# Amino acid replacements in a minibinder against a HEPN domain protein

The target is a HEPN domain protein from Betaproteobacteria.

Target sequence: MSSPAEFALGLLHRARDDAYVVVQLVPDHAAPDWVIGFHAQQAAEKALKAVLASANVVFPRTHNIAMLLALLRQNGIQPPKQSTLLERLTPFGVAARYDSELDQSFTLDRALTQTEIIAVLEWSEAVLTGVSKPEAESP

Starting binder sequence: MKAKIYEFKDFKDGKDYLVVVFKKDDKYIAIGTNLDDGDTDEFPIDSFEEAEKFLKKYSKNVKKIELN

Folding the sequences together gives this model.
């Protein structure tokens, strides 16, 4: 599909697939943190890119959540207040297969991660399905 | 809910893939991701066993991570 709106909705759809993995695996202690963190990073990245795409903002190929949040703000788009917490996910997008080395330095907060990706996906959906003025659309 | 995680390198493109298969409401959902670019897609599957057979078409060394 070629329209910016269709492209943005496609990104959000894929973000939901990534978020589904996070939600289902968070309670399972046998599931590796690197799998959960990777999908959480991908969900957040795609949700932010979906909003940028819907606004016709060109964005680089990047896993850097802080860069995507900055780009949103530079274009007058206000992400949820707590979205800066998503910046901790960036390393998981880069080094997902080598999380044993990252695990020495980072601990994935599974509950916080799940809460934050659900919030950013809900925000992204609201932006894409509602026009910029009305906010009362149900989830 | 039951889930299984599969990790493999596709012999054709040399890229790493992660597939998570879930059973929910008597239906299976497979979510596959290219670990090199993050491209994630959902695809239909009818069982965990079918998922493993399908994935073996792409790699001889499909690693399975058992979950509870």
């Amino acid at each position: 599909m070629s329209s910016p709106a269709e492209f943005a909705l496609g990104l959000l759809h894929r973000a939901r697939d990534d978020a589904y993995v996070v939600v289902q695996l968070v309670p399972d202690h046998a599931a590796p943190d690197w799998v959960i963190g990777f999908h959480a990073q991908q969900a957040a990245e795609k949700a932010l890119k979906a909003v940028l795409a819907s606004a016709n903002v060109v964005f680089p190929r990047t896993h850097n959540i802080a860069m995507l949040l900055a780009l949103l703000r530079q274009n007058g788009i206000q992400p949820p207040k707590q979205s800066t917490l998503l910046e901790r996910l960036t390393p998981f997008g880069v080094a997902a297969r080598y999380d044993s080395e990252l695990d020495q330095s980072f601990t994935l907060d599974r509950a916080l991660t799940q809460t934050e990706i659900i919030a950013v996906l809900e925000w992204s959906e609201a932006v894409l399905t509602g026009v910029s003025k009305p906010e009362a659309e149900s989830p | 809910m039951k889930a299984k995680i599969y990790e493999f390198k596709d012999f054709k493109d040399g890229k790493d893939y992660l597939v998570v298969v879930f059973k929910k409401d008597d239906k299976y959902i497979a979510i596959g991701t290219n670990l090199d670019d993050g491209d994630t897609d959902e695809f239909p599957i009818d069982s965990f066993e079918e998922a493993e057979k399908f994935l073996k078409k792409y790699s001889k060394n499909v690693k399975k991570i058992e979950l509870n």

All structures and outcomes here are computed predictions, and none has been tested experimentally.

## p.Asp16His + p.Phe22Trp

On the binder's second strand, Asp16 has no steady contact, while Phe22 rests against target Tyr20, Val21, Gln24 and Leu25. Computed for this pair: much weaker binding than for the starting design, which remains the incumbent.

His16 finds no partner, and Trp22 keeps only target Tyr20 and Val21. The larger ring may fit poorly, though its effect is not isolated.

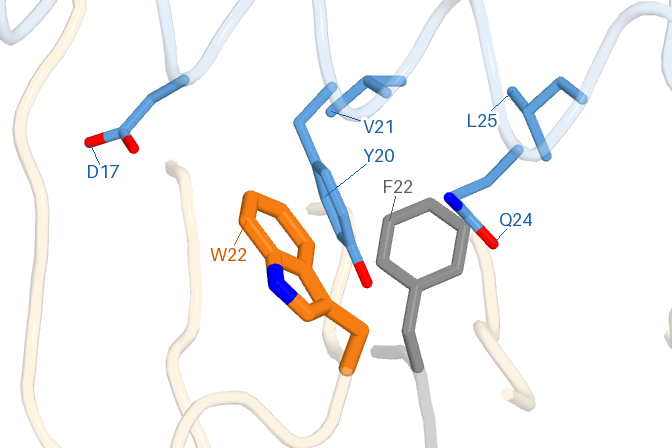
The p.Phe22Trp replacement beside target Tyr20, Val21, Gln24 and Leu25, with the old side chain gray, the new one orange and target residues blue. Dashes in these pictures mark polar contacts in a single prediction; the text follows the consensus of the predictions, so the two can differ.

## p.Glu7Leu + p.Ile31Leu + p.Glu42Thr + p.Asn61Ser

Binder Glu7, on the first strand, touches target Trp34, and Ile31, on the third, covers target Asp17, Tyr20 and Val21. In the binder's loops, Glu42 sits near the like-charged target Asp17, and Asn61 has no steady partner. In the model, these replacements appear to impair binding.

Leu7 keeps its contact, Thr42 only grazes target Asp17, and Ser61 stays free. Leu31 shifts to target His39, while binder Thr40 loses its hydrogen bond to target Asp18. These losses may outweigh any relief of charge repulsion.

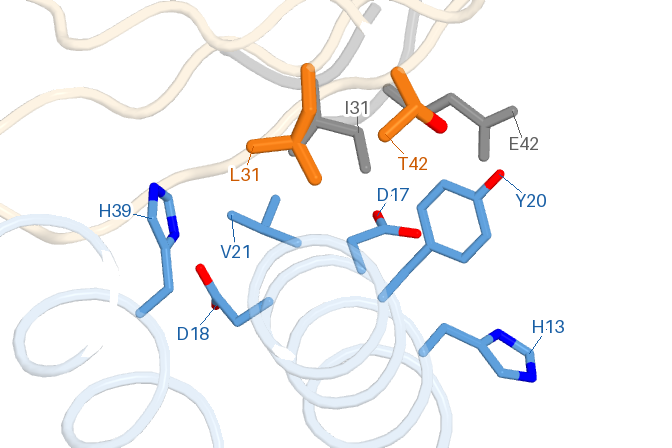
The p.Ile31Leu and p.Glu42Thr replacements with target Asp17, Asp18, Tyr20, Val21 and His39.

## p.Val20Ser

Val20, on the binder's second strand, only brushes target Val21, Leu25 and His39. With p.Val20Ser, predicted binding improves, and this variant becomes the incumbent.

Ser20 settles against target Val21. Dropping a branched side chain may let the strand lie closer.

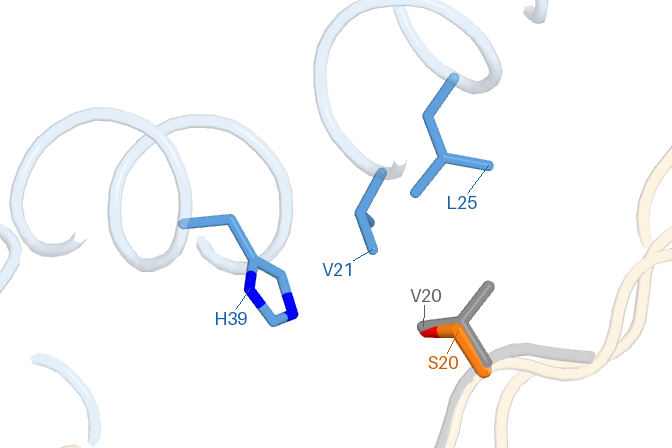
The p.Val20Ser replacement with target Val21, Leu25 and His39.

## p.Asp16Asn + p.Thr33Ser

In the incumbent, Asp16 forms a salt bridge with target Arg97, and third-strand Thr33 touches target Phe38. Predicted binding strength for this variant seems higher than for the incumbent, so both replacements are carried forward.

Asn16 only grazes target Arg97 and Tyr98. Ser33 keeps its contact, and binder Leu35 gains one with target Trp34. Losing a methyl group at position 33 may ease packing, but either replacement could be responsible.

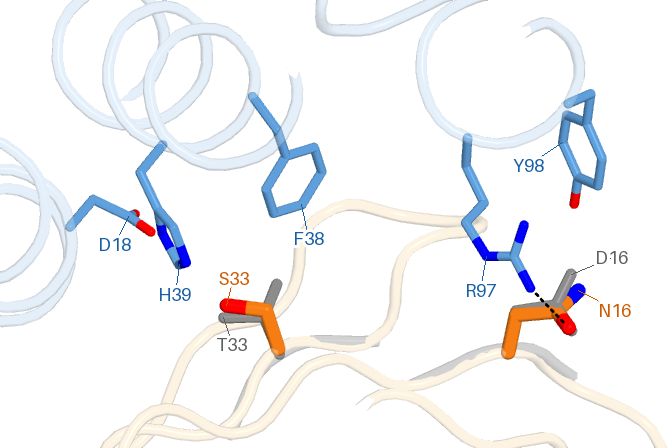
The p.Thr33Ser and p.Asp16Asn replacements with target Phe38, His39, Arg97 and Tyr98.

## p.Ile29Phe + p.Gly38Gln + p.Thr40Ala + p.Leu67Phe

Binder Ile29 touches target Tyr20, and Leu67 touches target Ala30 and Ala31. On the binder's fourth strand, the Gly38 backbone and Thr40 both hydrogen-bond to target Lys46, and Thr40 also bonds to target Asp18. Computed for these four: much weaker binding.

The variant cannot be placed reliably on the target, so its contacts are unknown. Added bulk and the missing threonine hydroxyl are both plausible causes.

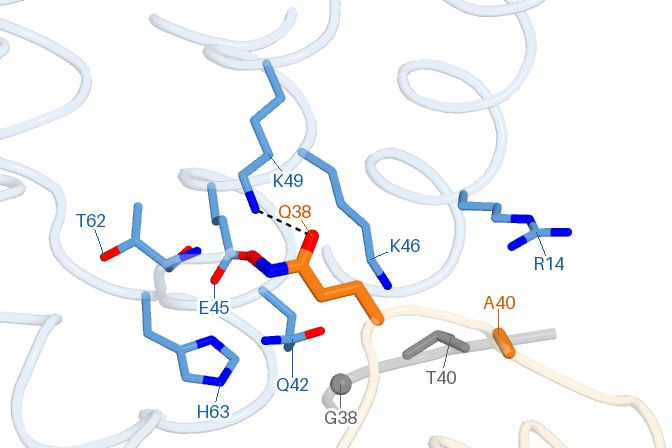
The p.Gly38Gln and p.Thr40Ala replacements with target Gln42, Glu45, Lys46 and His63.

## p.Ile31Leu + p.Glu66Lys

Binder Ile31 lies across target Asp17, Tyr20 and Val21, while Glu66, near the binder's C-terminus, skims target Ala30. The pair appears to impair predicted binding.

Lys66 remains peripheral, Leu31 keeps only target Asp17, and binder Phe22 and Leu67 each lose a contact. Leucine has now twice lost isoleucine's packing, suggesting that the position of the branch matters, although neither variant tests it alone.

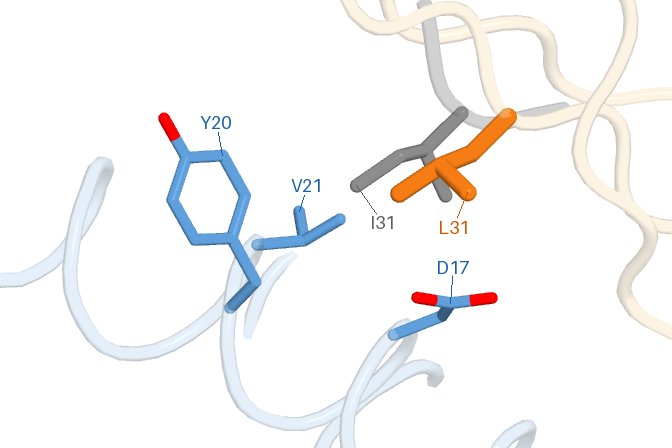
The p.Ile31Leu replacement with target Asp17, Tyr20 and Val21.

## p.Met1Tyr + p.Glu7Val + p.Ser20Tyr + p.Gly38Glu

Binder Met1 touches target Gln24, and Glu7 touches target Trp34 while forming a salt bridge with target Arg97. Binder Ser20 meets target Val21, and the Gly38 backbone bonds to target Lys46. With these replacements, modelled binding weakens sharply.

Tyr1 disengages, and Val7 loses the salt bridge. Binder Tyr20 takes up target Val21, Gln24 and Leu25 as binder Phe22 loses them, suggesting that the rings compete for space. Binder Glu38 bonds to target His63 and Lys49 but approaches the like-charged target Glu45.

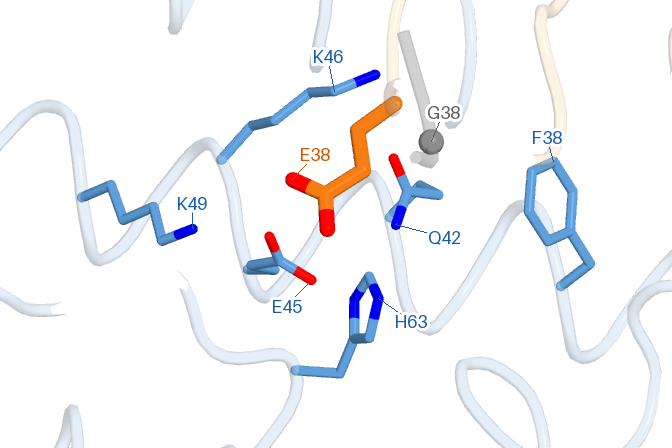
The p.Gly38Glu replacement with target Gln42, Glu45, Lys46, Lys49 and His63.

## p.Lys23Leu

Lys23, on the binder's second strand, has no steady target contact. Predicted binding strength for p.Lys23Leu seems level with the incumbent, which is retained.

The Leu23 backbone bonds to target Tyr20, and binder Ser20 bonds to target His39. However, binder Phe22 leaves target Gln24 and Leu25, and binder Ile29 leaves target Tyr20. Gains and losses may cancel.

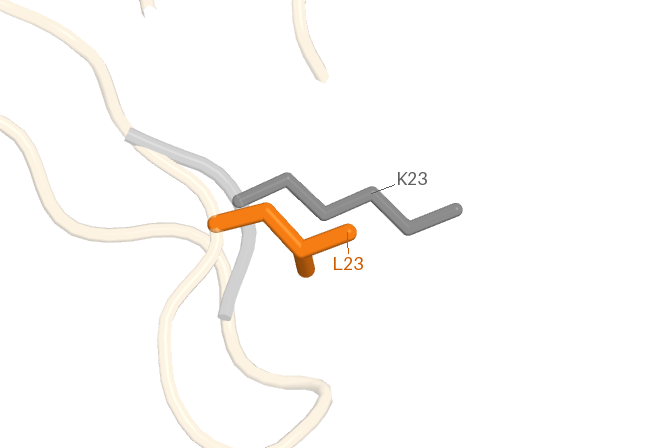
The p.Lys23Leu replacement, with the old binder laid onto the new pose and no target residue close enough to draw.

## p.Lys24Phe + p.Glu42Asp

Binder Lys24, on the second strand, grazes target Tyr20, and binder Glu42 lies near target Asp17. Computed for this pair: far weaker binding.

Phe24 finds no partner, and binder Ile29 loses target Tyr20. Asp42 hydrogen-bonds to target His13 and, through the backbone, to target Asp17, but the like charges remain close. That repulsion and the lost packing may outweigh the new bonds.

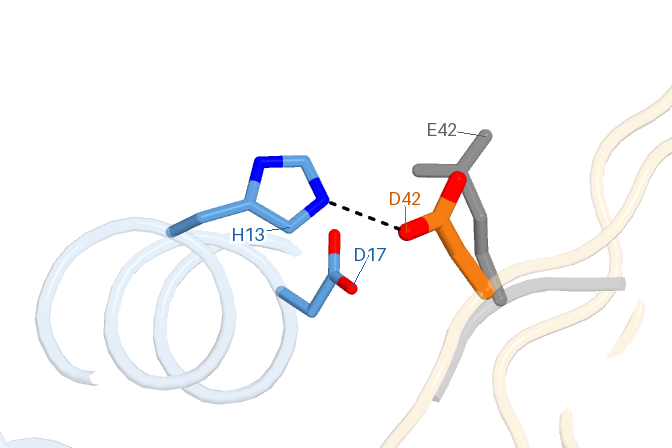
The p.Glu42Asp replacement with target His13 and Asp17.

## p.Lys24Arg + p.Gly38Glu + p.Asp41Thr + p.Glu42Met

Binder Lys24 brushes target Tyr20, and the Gly38 backbone bonds to target Lys46. Binder Asp41 forms a salt bridge with target Arg14, while its neighbor Glu42 faces target Asp17. Together, the replacements appear to impair modelled binding severely.

Arg24 stays marginal, and Met42 rests on target Asp17. Thr41 gives up the salt bridge, and Glu38 again nears target Glu45. Both electrostatic changes could contribute.

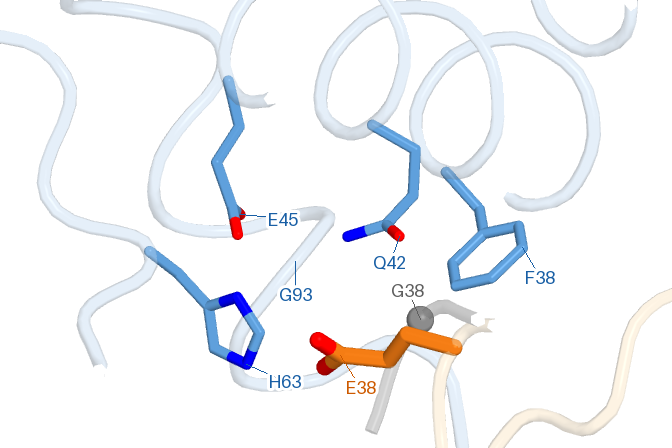
The p.Gly38Glu replacement with target Phe38, Gln42, Glu45 and His63.

## p.Asn16Tyr

Binder Asn16 lightly touches target Arg97 and Tyr98. With p.Asn16Tyr, predicted binding holds steady, and the incumbent stays.

The new ring makes no lasting contact. This position seems to contribute little, which fits the earlier tolerance for losing its salt bridge.

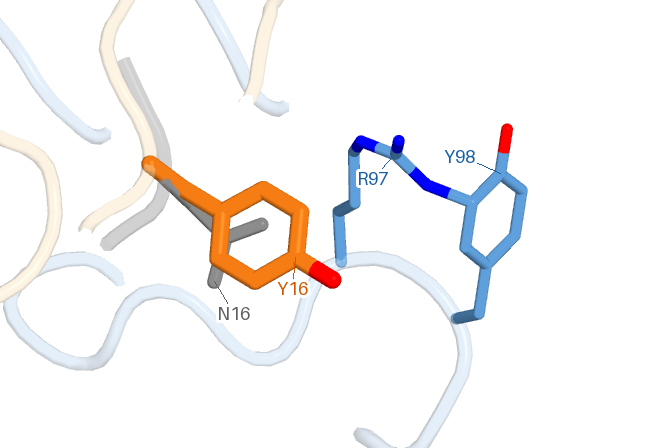
The p.Asn16Tyr replacement with target Arg97 and Tyr98.

## p.Ser33Ile

Binder Ser33 sits against target Phe38. Predicted binding strength for p.Ser33Ile seems lower than for the incumbent.

Ile33 reaches target His39 and Gln42 as well, but binder Ile5 and Phe22 lose target Leu25, and Phe22 also loses target Gln24. A larger side chain here may tilt the sheet, buying local contacts at the expense of distant ones.

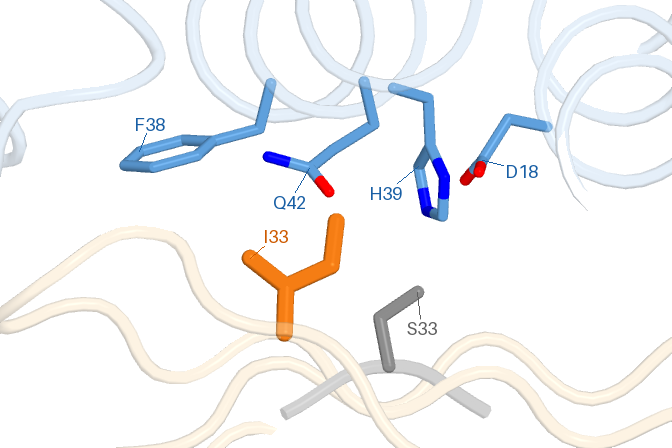
The p.Ser33Ile replacement with target Asp18, Phe38, His39 and Gln42.

## p.Glu7Leu + p.Ile45Val

Binder Glu7 touches target Trp34 and pairs with target Arg97, while the binder's loop residue Ile45 has no steady partner. Computed for this pair: essentially unaltered binding, so neither replacement is kept.

Val45 stays free. Leu7 retains target Trp34 and trades the salt bridge for contact with target Tyr98, perhaps an even exchange in this setting.

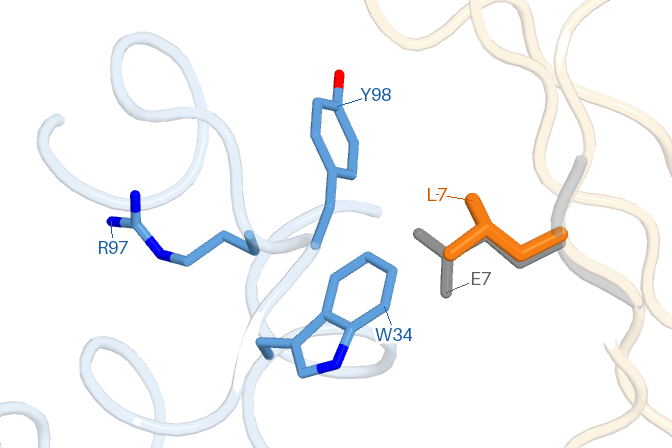
The p.Glu7Leu replacement with target Trp34, Arg97 and Tyr98.

## p.Ser33Asn + p.Glu42Leu

Binder Ser33 contacts target Phe38, and binder Glu42 is close to target Asp17. In the model, the two replacements appear to impair binding greatly.

Asn33 keeps its partner, and Leu42 lies against target Arg14 and Asp17. Elsewhere, binder Glu7, Leu18 and Phe22 lose target Trp34, Val35 and Gln24, respectively. Crowding at position 33 may again shift the sheet, though leucine between charged groups could also be costly.

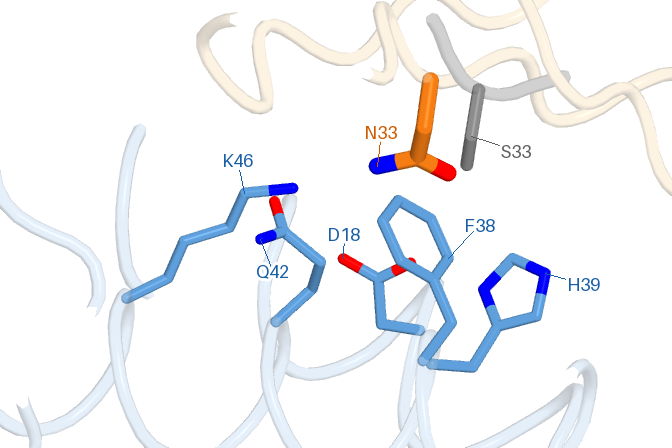
The p.Ser33Asn replacement with target Asp18, Phe38, His39, Gln42 and Lys46.

## p.Ala3Ile + p.Phe11Lys + p.Phe22Tyr + p.Tyr28Ile

Binder Ala3, Phe11 and Tyr28 have no steady contacts, while Phe22 covers target Tyr20, Val21, Gln24 and Leu25. With these four replacements, predicted binding improves, and all pass into the new incumbent.

Lys11 and Ile28 stay free, and Ile3 reaches target Val21. Like tryptophan earlier, Tyr22 keeps target Tyr20 and Val21, but it also hydrogen-bonds to the side chain and backbone of target Asp17. Binder Ser20 gains a bond to target His39. The tyrosine hydroxyl and added packing are plausible contributors, though neither is isolated.

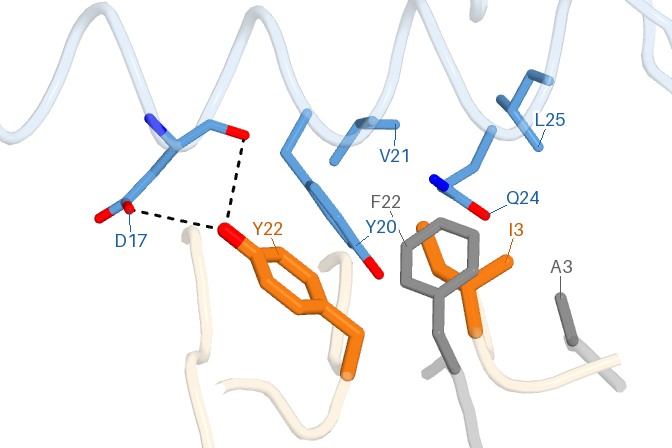
The p.Phe22Tyr and p.Ala3Ile replacements with target Asp17, Tyr20, Val21, Gln24 and Leu25.

## p.Lys24Met + p.Glu66Asp

Binder Lys24 now rests on target Tyr20, and Glu66 skims target Ala30, Ala31 and Pro32. Predicted binding strength for this variant seems far lower than for the incumbent.

No trustworthy binding arrangement emerges, so contacts cannot explain the drop. Every variant replacing Lys24 has fared badly, though always alongside other changes.

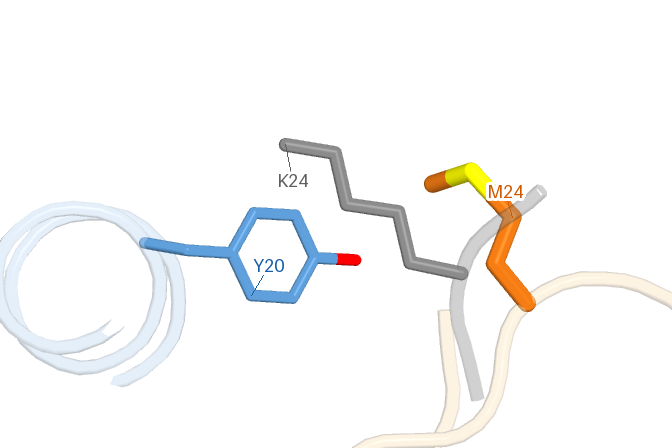
The p.Lys24Met replacement beside target Tyr20, with the variant laid onto the earlier design's pose.

## p.Glu7Leu

In the incumbent, Glu7 touches target Trp34. Computed for p.Glu7Leu alone: weaker binding.

Leu7 keeps that contact and adds target Tyr98, so its contacts do not account for the decline. The same replacement was tolerated alongside p.Ile45Val in an earlier incumbent, suggesting that its effect depends on context.

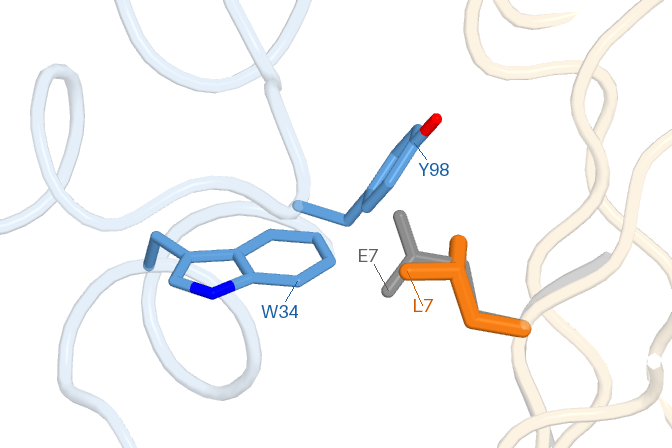
The p.Glu7Leu replacement with target Trp34 and Tyr98.

## What the predictions favor for this target

The best design carries p.Ala3Ile + p.Phe11Lys + p.Asp16Asn + p.Val20Ser + p.Phe22Tyr + p.Tyr28Ile + p.Thr33Ser. It is predicted to bind far better than the starting design, with a confidently modelled interface.

Final binder sequence: MKIKIYEFKDKKDGKNYLVSVYKKDDKIIAIGSNLDDGDTDEFPIDSFEEAEKFLKKYSKNVKKIELN

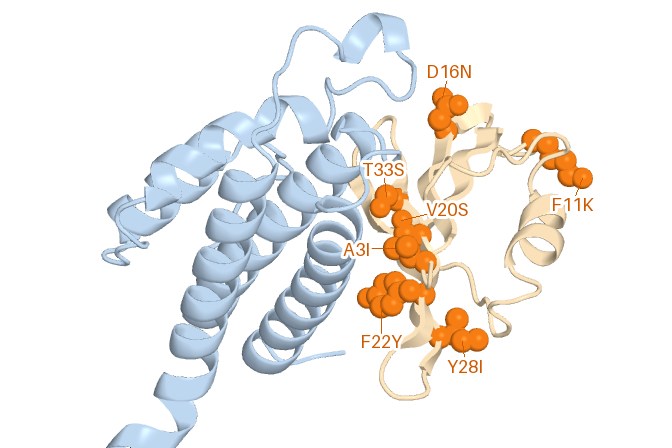
The final complex, with the target pale blue, the binder pale orange and side chains that differ from the start as orange spheres.

The predictions favor a sheet lying closely against the target's helices. Aliphatic side chains at binder positions 3, 5, 18 and 35 cover target Val21, Leu25, Trp34, Val35 and Phe38, while binder Ile65 and Leu67 meet target Pro32 and Ala31. Small serines suit binder positions 20 and 33, facing target His39 and Phe38. Tyrosine at binder position 22 offers both a ring for target Tyr20 and Val21 and a hydroxyl for target Asp17.

Polar contacts complete the interface. Binder Asp37 and Asp39 pair with target Arg61, binder Thr40 bonds to target Lys46, and binder Asn68 bonds to target Asp28. Binder Glu42, initially close to a like charge, ends up paired with target Arg14.

The predictions also favor keeping binder Glu7, Lys24, Ile31, Gly38 and Glu42, although that evidence comes mostly from combined replacements. They discourage bulk at binder positions 20, 33 and 38, and any added contact that costs the sheet its packing elsewhere.